# Side-chain swaps in an antibody against the NusA S1 domain

The starting design is an antibody Fv lying across the strands and loops of the S1 motif domain of *Thermus thermophilus* NusA, a transcription termination/antitermination protein.

Target: GQVLTGVVTRVDNRGNVFVELGRGEAYLPRSEQIPTEKYHPGQRIKVYLKKVDKSAKGPSLLVSR

Starting design: VH: QVQLVQSGAEVKKPGSSVKVSCKASGGTSSDLAISWVRQAPGQGLEWMGWIFIAVGKTNYAQKFQGRVIITADESSNTAYMELNSLKSEDTAVYYCAKMAFFPYDDSGYGYVAAFDIWGQGTMVTVSS VL: DIVLTQTPLSLPVSLGDQASISCRSSQSLDDSDEPVSIHWYLQKPGQSPKLLIYKISNRFSGVPDRFSGSGSGTDFTLKISRVEAEDLGVYFCSQSTEKYRSTFGAGTKLELK

Here is the predicted structure of the unmutated complex.
Amino acid sequence: GQVLTGVVTRVDNRGNVFVELGRGEAYLPRSEQIPTEKYHPGQRIKVYLKKVDKSAKGPSLLVSR
Amino acid sequence: QVQLVQSGAEVKKPGSSVKVSCKASGGTSSDLAISWVRQAPGQGLEWMGWIFIAVGKTNYAQKFQGRVIITADESSNTAYMELNSLKSEDTAVYYCAKMAFFPYDDSGYGYVAAFDIWGQGTMVTVSS
Amino acid sequence: DIVLTQTPLSLPVSLGDQASISCRSSQSLDDSDEPVSIHWYLQKPGQSPKLLIYKISNRFSGVPDRFSGSGSGTDFTLKISRVEAEDLGVYFCSQSTEKYRSTFGAGTKLELK
């Protein structure tokens, strides 16, 4: 439930976005994106932290816009 | 216009470490991503790893994993490359290069990177 | 990692010649599950490399139109329609992936006969 600022490091070939928060990598799936926004590597964005998923092998943080 | 200025040449003994700096200036973006690429005398180019300066996220080439540490200081817009346990084979010019990101295709998803701006290079000589 | 094999390693030319440099990848870029592309760099004597072509065929800003890139699958080519003295140096092809991991070919030295 926090607003955090991170940097987009990758946008995969399906449009899912990976955001580095400094303390961990976060996952921004297309369903949690603002539909009219474009995301680019190097871009700073503000995100809401929704979940911490410690069971995943990939990003352990789920965020929303 | 972004410019990359690197620290000066170094002479090192085997077994020691070197830390090369790369200061980005002349631009407005604090969201720079920098790669390190080296070139041994008379040889080709070898990618070592990258860093996103603002957040410290890194990725290393497998060959250098465990020996290279890439760091950054966001406030000074400077990246650093430290190479440990130096050997004579590490004698090379070490370049930093700015990553430019291009959409892979018309979808706007997926990106690839090329190196659009390069530092002047830093000669590191490892000799016993 | 993808291995890039450049041919020839040395390409002697006269000024005004057409030149062609080949880059062959160890894996087809068309069959990759992730985005992968080819870029070309020129390193003139005593200088840092400079970007010429990105994403196979796109000329970078300020690059003359006598340079062109093409290719698909495993086979990629850089062509210079009329070699000028400022074009001499070593040409490197490079690949990059979606996670921005890079490898380089060994280089092709374009030099006067």

All structures are predicted, and effects on binding are computed from them rather than measured. Numbering is sequential along each chain. Binder residues are marked VH or VL; unmarked residues are the target's.

In CDR-H3, VH Phe101 and VH Tyr111 rest on Pro41, VH Gly110 hydrogen-bonds backbone to backbone with Val11 and Asp12, and VH Tyr109 reaches Arg30. CDR-H2 covers Val7, Thr9 and Glu20, while CDR-L3 meets Thr9 and Arg10. Salt bridges involve Arg10, Glu25 and Arg44.

## Round 1

What does VH p.Tyr111Trp do in CDR-H3? It is predicted to be beneficial and becomes the running best. Both rings lie against Val11, His40 and Pro41, so the larger indole may simply cover this patch more fully.

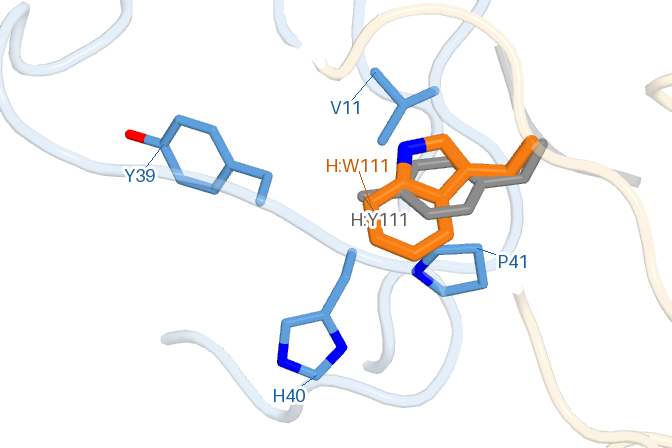
VH p.Tyr111Trp beside Val11, His40 and Pro41, with the old side chain gray, the new one orange and target residues blue. Dashes in these pictures mark polar contacts in a single prediction; the description keeps to bonds found in a majority of the models.

## Round 2

How does VH p.Trp111Tyr fare alongside VL p.Lys99Tyr in CDR-L3? The pair is a predicted loss. The restored tyrosine hydrogen-bonds to the Tyr39 backbone, and VL Tyr99 touches Arg10 as lysine did. However, the salt bridge from VH Lys57 to Glu25 disappears, and VL Glu98 leaves Asp12 and Asn13. Giving up the indole probably contributes.

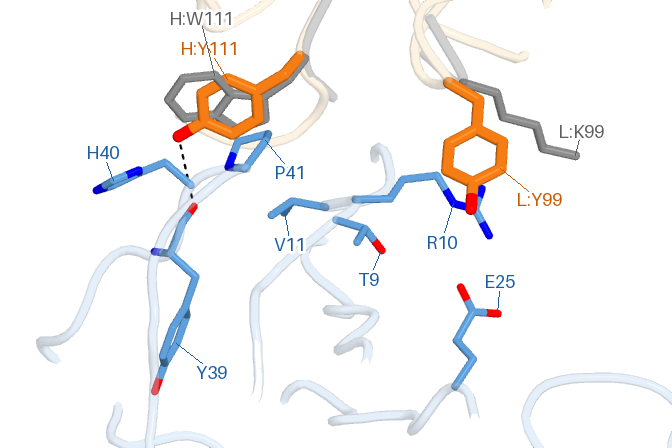
VH p.Trp111Tyr and VL p.Lys99Tyr with Arg10, Val11, Tyr39, His40 and Pro41.

## Round 3

What follows from VH p.Ser30Tyr in CDR-H1 with VL p.Lys99His? This design is predicted to bind more tightly, and both swaps are kept. Serine had no stable contact, whereas tyrosine reaches His40, Gly42 and Gln43. Histidine stays against Arg10 and, being mostly uncharged, may ease repulsion there. This round cannot separate their contributions.

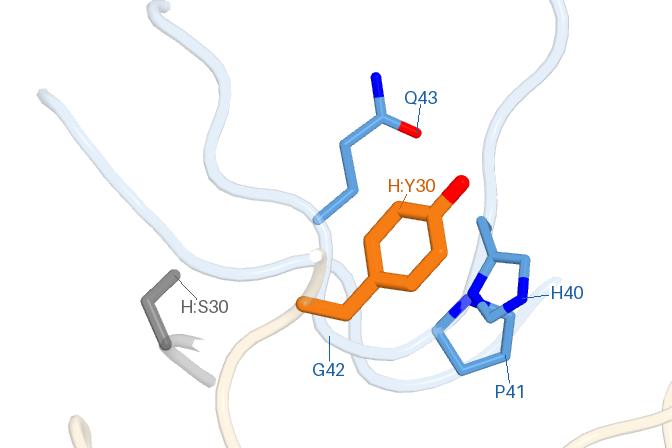
VH p.Ser30Tyr near His40, Gly42 and Gln43, with the old binder overlaid on the new pose.

## Round 4

How do VH p.Phe101Trp and VL p.His99Tyr compare with the running best? They are predicted to be deleterious. Tryptophan extends from Pro41 to His40, and tyrosine adds a hydrogen bond to Glu25. Yet VH Gly110 loses its backbone bond to Val11, and VL Glu98 releases Arg10. The bulkier rings may unsettle their neighbors.

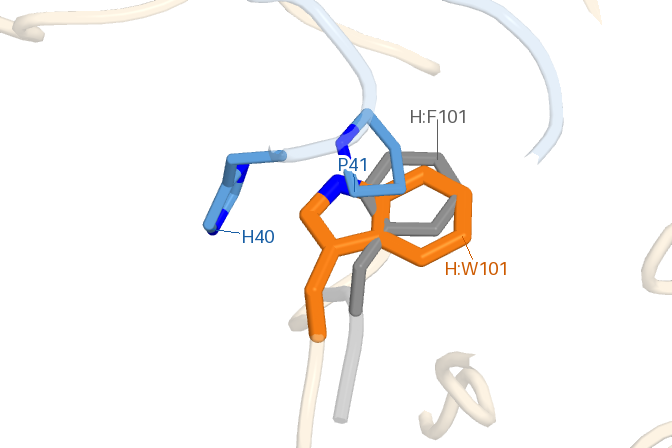
VH p.Phe101Trp beside His40 and Pro41.

## Round 5

What happens with VH p.Phe52Met in CDR-H2 and VL p.Glu98Asp? Weaker binding is predicted. Methionine takes over the ring's contact with Thr9, though VH Lys57 slips off Glu20. Aspartate retains the Arg10 salt bridge but loses the packing on Arg10 and Asp12 and the bond to Asn13's backbone, perhaps through shorter reach. Either swap could be responsible.

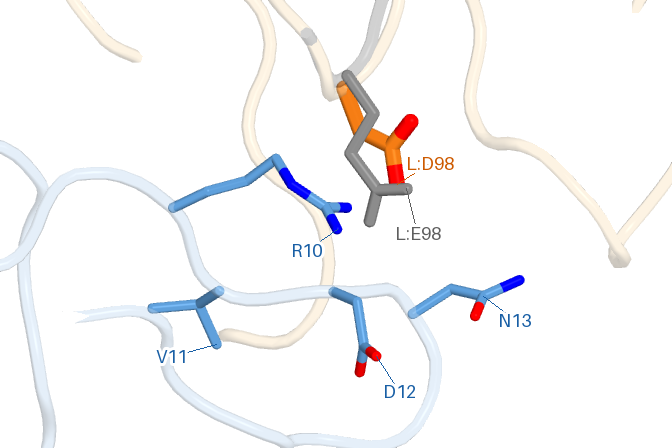
VL p.Glu98Asp with Arg10, Asp12 and Asn13.

## Round 6

What about VH p.Tyr30Leu with VH p.Tyr109His? The result is a predicted loss. Leucine finds no lasting partner. Histidine keeps the Asn13–Gly15 contacts and the Arg30 hydrogen bond, and adds a bond to Asn13's backbone, but no longer packs against Arg30. That lost ring contact may matter, although neither swap is tested alone.

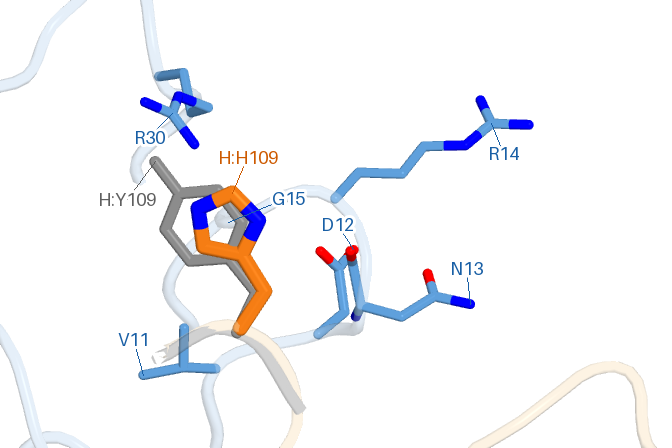
VH p.Tyr109His with Asn13, Arg14, Gly15 and Arg30.

## Round 7

How does VL p.His99Trp perform by itself? It is predicted to bind more weakly. The indole spreads beyond Arg10 to Thr9 and Phe18, while neighboring VL Glu98 loses its packing on Arg10 and Asp12 and its bond to Asn13. The site seems to accommodate a compact ring more comfortably.

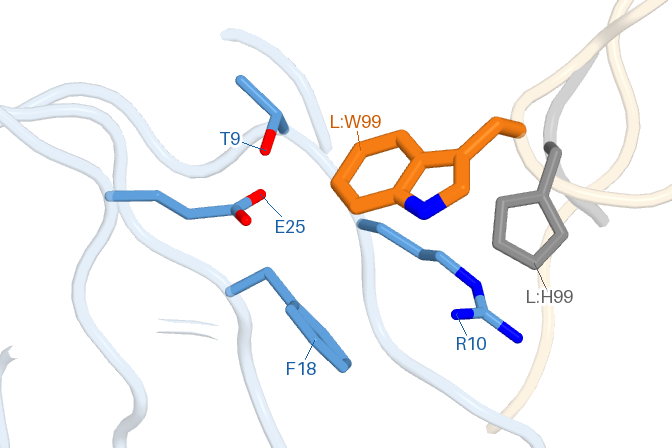
VL p.His99Trp with Thr9, Arg10 and Phe18.

## Round 8

What is the effect of reverting with VH p.Tyr30Ser? The swap is predicted to be neutral, and the running best keeps tyrosine. Contacts with His40, Gly42 and Gln43 vanish at no evident cost, suggesting that VL His99 supplied most of round 3's gain.

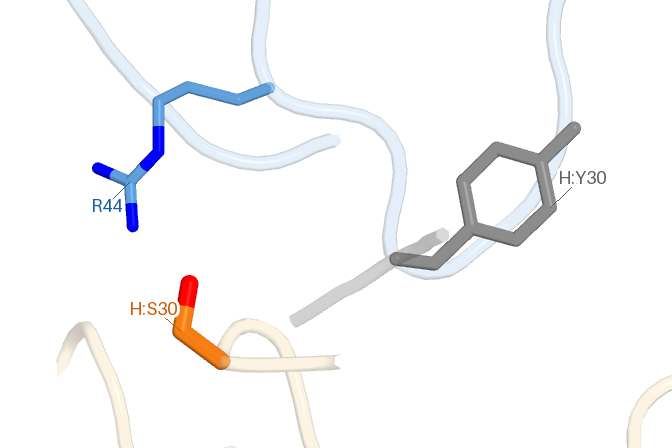
VH p.Tyr30Ser near Arg44, with the old binder overlaid on the new pose.

## Round 9

How do VL p.His99Arg and VL p.Tyr100Arg fare together? They are predicted to be strongly deleterious. VL Arg99 puts positive charge next to Arg10, where repulsion is likely. VL Arg100 preserves the Pro41 contact and the bond to Thr9's backbone but loses tyrosine's packing against Thr9. VL Glu98 also lets go of Asn13.

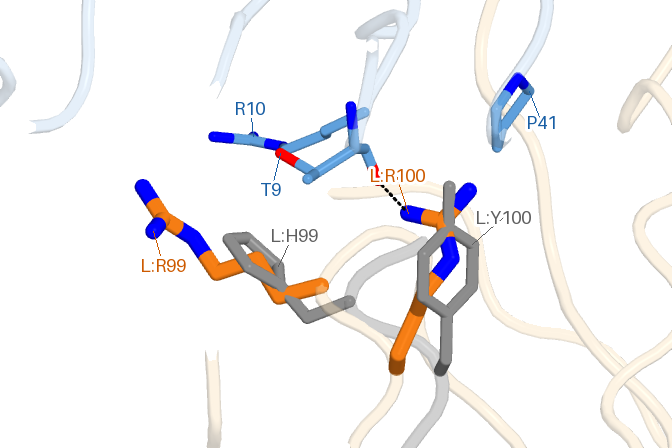
VL p.His99Arg and VL p.Tyr100Arg with Thr9, Arg10 and Pro41.

## Round 10

What comes of VH p.Tyr30Phe plus VH p.Phe52Leu? A large loss is predicted. Phenylalanine abandons tyrosine's partners and only grazes Arg44, while leucine still meets Thr9. Since those tyrosine contacts appear dispensable, suspicion falls on losing the VH Phe52 ring, but the contacts do not explain so large a drop.

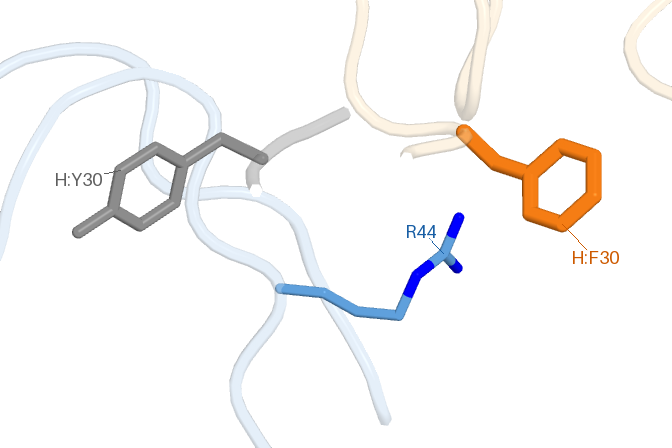
VH p.Tyr30Phe near Arg44, with the old binder overlaid on the new pose.

## Round 11

Where do VH p.Ile53Leu and VL p.Glu98Tyr lead? The design is predicted to bind much more weakly. Neither CDR-H2 side chain holds a target contact, so any effect there is probably indirect. Tyrosine leans on Arg10 but forfeits the salt bridge and the contacts with Asp12 and Asn13. An acid may suit this spot better, though the swaps are not separated.

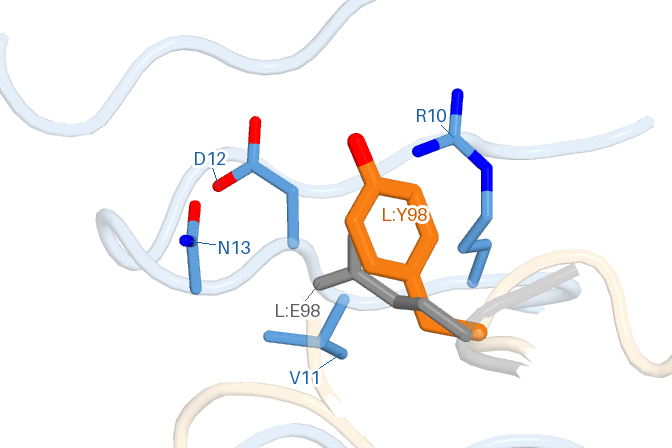
VL p.Glu98Tyr with Arg10, Asp12 and Asn13.

## Round 12

What does VL p.His99Asp do alone? It is predicted to be deleterious. Histidine rests against Arg10, whereas the short aspartate scarcely reaches it and forms no salt bridge. Opposite charge apparently cannot replace a good fit.

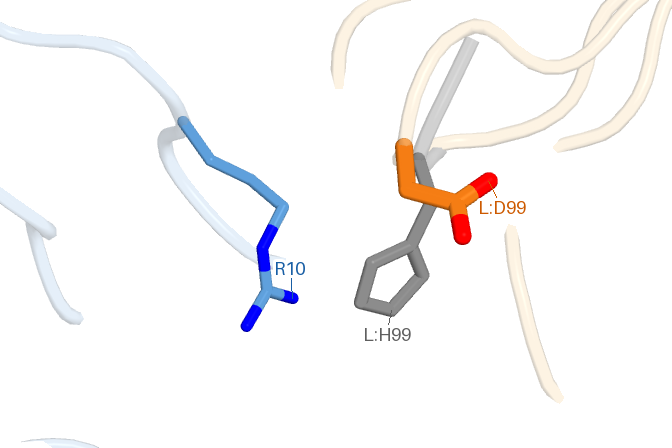
VL p.His99Asp beside Arg10.

## Round 13

What happens when VH p.Tyr30Ile joins VH p.Phe101Asn? The predicted loss is large. The complex cannot be modeled reliably, so no new contacts can be assigned. Replacing the ring on Pro41 with a small polar group is a plausible cause, but isoleucine may contribute.

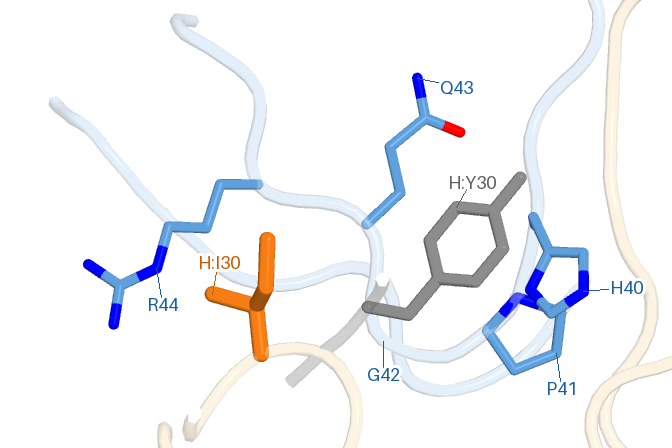
VH p.Tyr30Ile near His40, Gly42 and Gln43, with the variant overlaid on the earlier design's pose.

## Round 14

What about VH p.Phe101Ala on its own? Much weaker binding is predicted. Alanine still touches Pro41, but the antibody shifts: VH Phe52 moves from Thr9 to Glu20, and VH Lys57 loses its Glu25 salt bridge. The phenyl ring appears to help seat the whole interface.

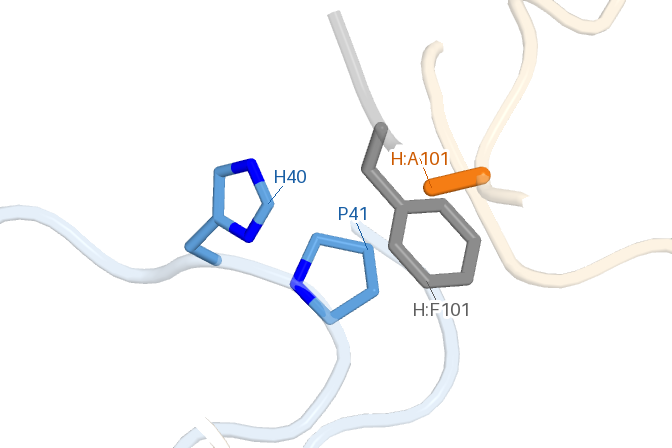
VH p.Phe101Ala beside His40 and Pro41.

## Round 15

How does VL p.Tyr100Met fare? It is predicted to be strongly deleterious. Methionine keeps Pro41 but loses both the packing and the backbone hydrogen bond at Thr9, despite a new backbone bond between VH Trp111 and Val11. Tyrosine probably suits this site by combining a broad ring with a hydrogen-bonding group.

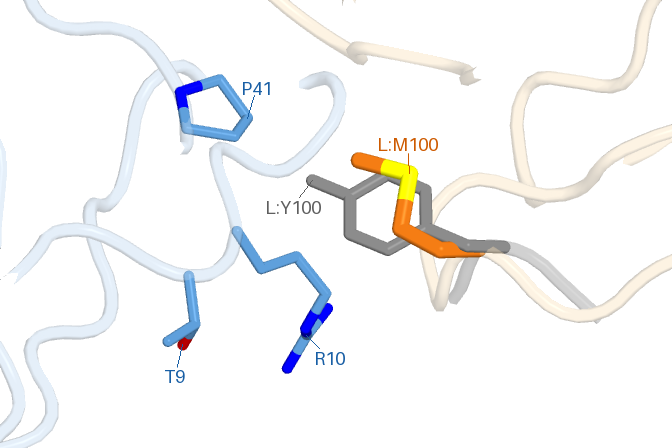
VL p.Tyr100Met with Thr9 and Pro41.

## Round 16

What results from VH p.Asp31Glu in CDR-H1 with VL p.Pro35Leu in CDR-L1? The pair is a predicted gain and is kept. Glutamate preserves the Arg44 salt bridge, the Val7 contact and the backbone bond to Gly42, although packing against Arg44 lapses. Leucine meets Asn13 as proline did, and VL Glu98 disengages from Arg10 and Asp12. These contacts do not explain the gain, and neither swap can be credited alone.

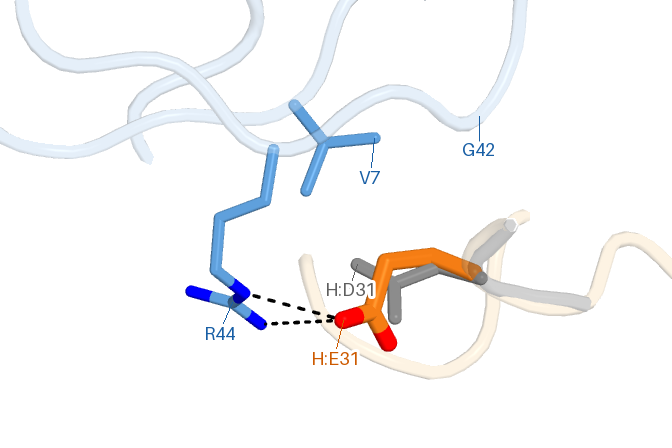
VH p.Asp31Glu with Val7, Gly42 and Arg44.

## What this target wants

The best design overall comes from round 16, carrying VH p.Ser30Tyr, p.Asp31Glu and p.Tyr111Trp with VL p.Pro35Leu and p.Lys99His. It is predicted to bind far more tightly than the start, with a confidently modeled interface.

Final design: VH: QVQLVQSGAEVKKPGSSVKVSCKASGGTSYELAISWVRQAPGQGLEWMGWIFIAVGKTNYAQKFQGRVIITADESSNTAYMELNSLKSEDTAVYYCAKMAFFPYDDSGYGWVAAFDIWGQGTMVTVSS VL: DIVLTQTPLSLPVSLGDQASISCRSSQSLDDSDELVSIHWYLQKPGQSPKLLIYKISNRFSGVPDRFSGSGSGTDFTLKISRVEAEDLGVYFCSQSTEHYRSTFGAGTKLELK

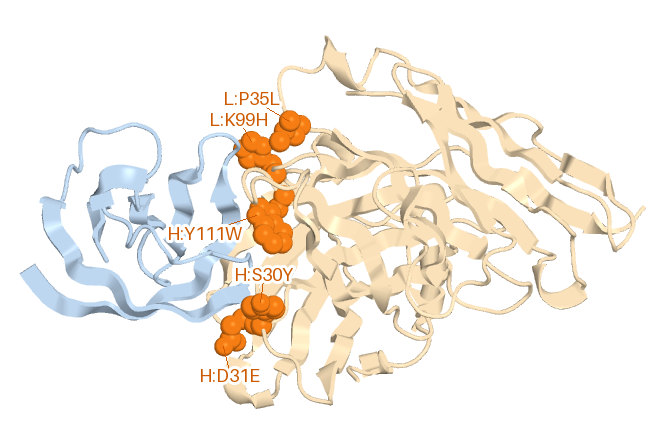
The final complex, with the target pale blue, the binder pale orange and side chains that differ from the start as orange spheres.

The predictions favor aromatic side chains around Pro41: VH Phe101, VH Trp111 reaching Val11 and His40, and VL Tyr100 also engaging Thr9. Beside Arg10, they favor the compact, mostly neutral VL His99.

With less certainty, they support keeping VH Phe52 on Thr9, VH Tyr109 on Arg30 and VL Glu98, although its salt bridge appears dispensable. The best design also has acids facing Arg44 (VH Glu31 and VH Glu74), VH Lys57 facing Glu25, VL Leu35 on Asn13, and VH Gly110's backbone bonds. VH Tyr30 seems optional.

The predictions discourage shrinking VH Phe101, replacing VL Tyr100, and putting charge or a bulky ring at VL position 99. Extra contacts alone are a poor guide to predicted binding, especially when neighboring residues lose theirs.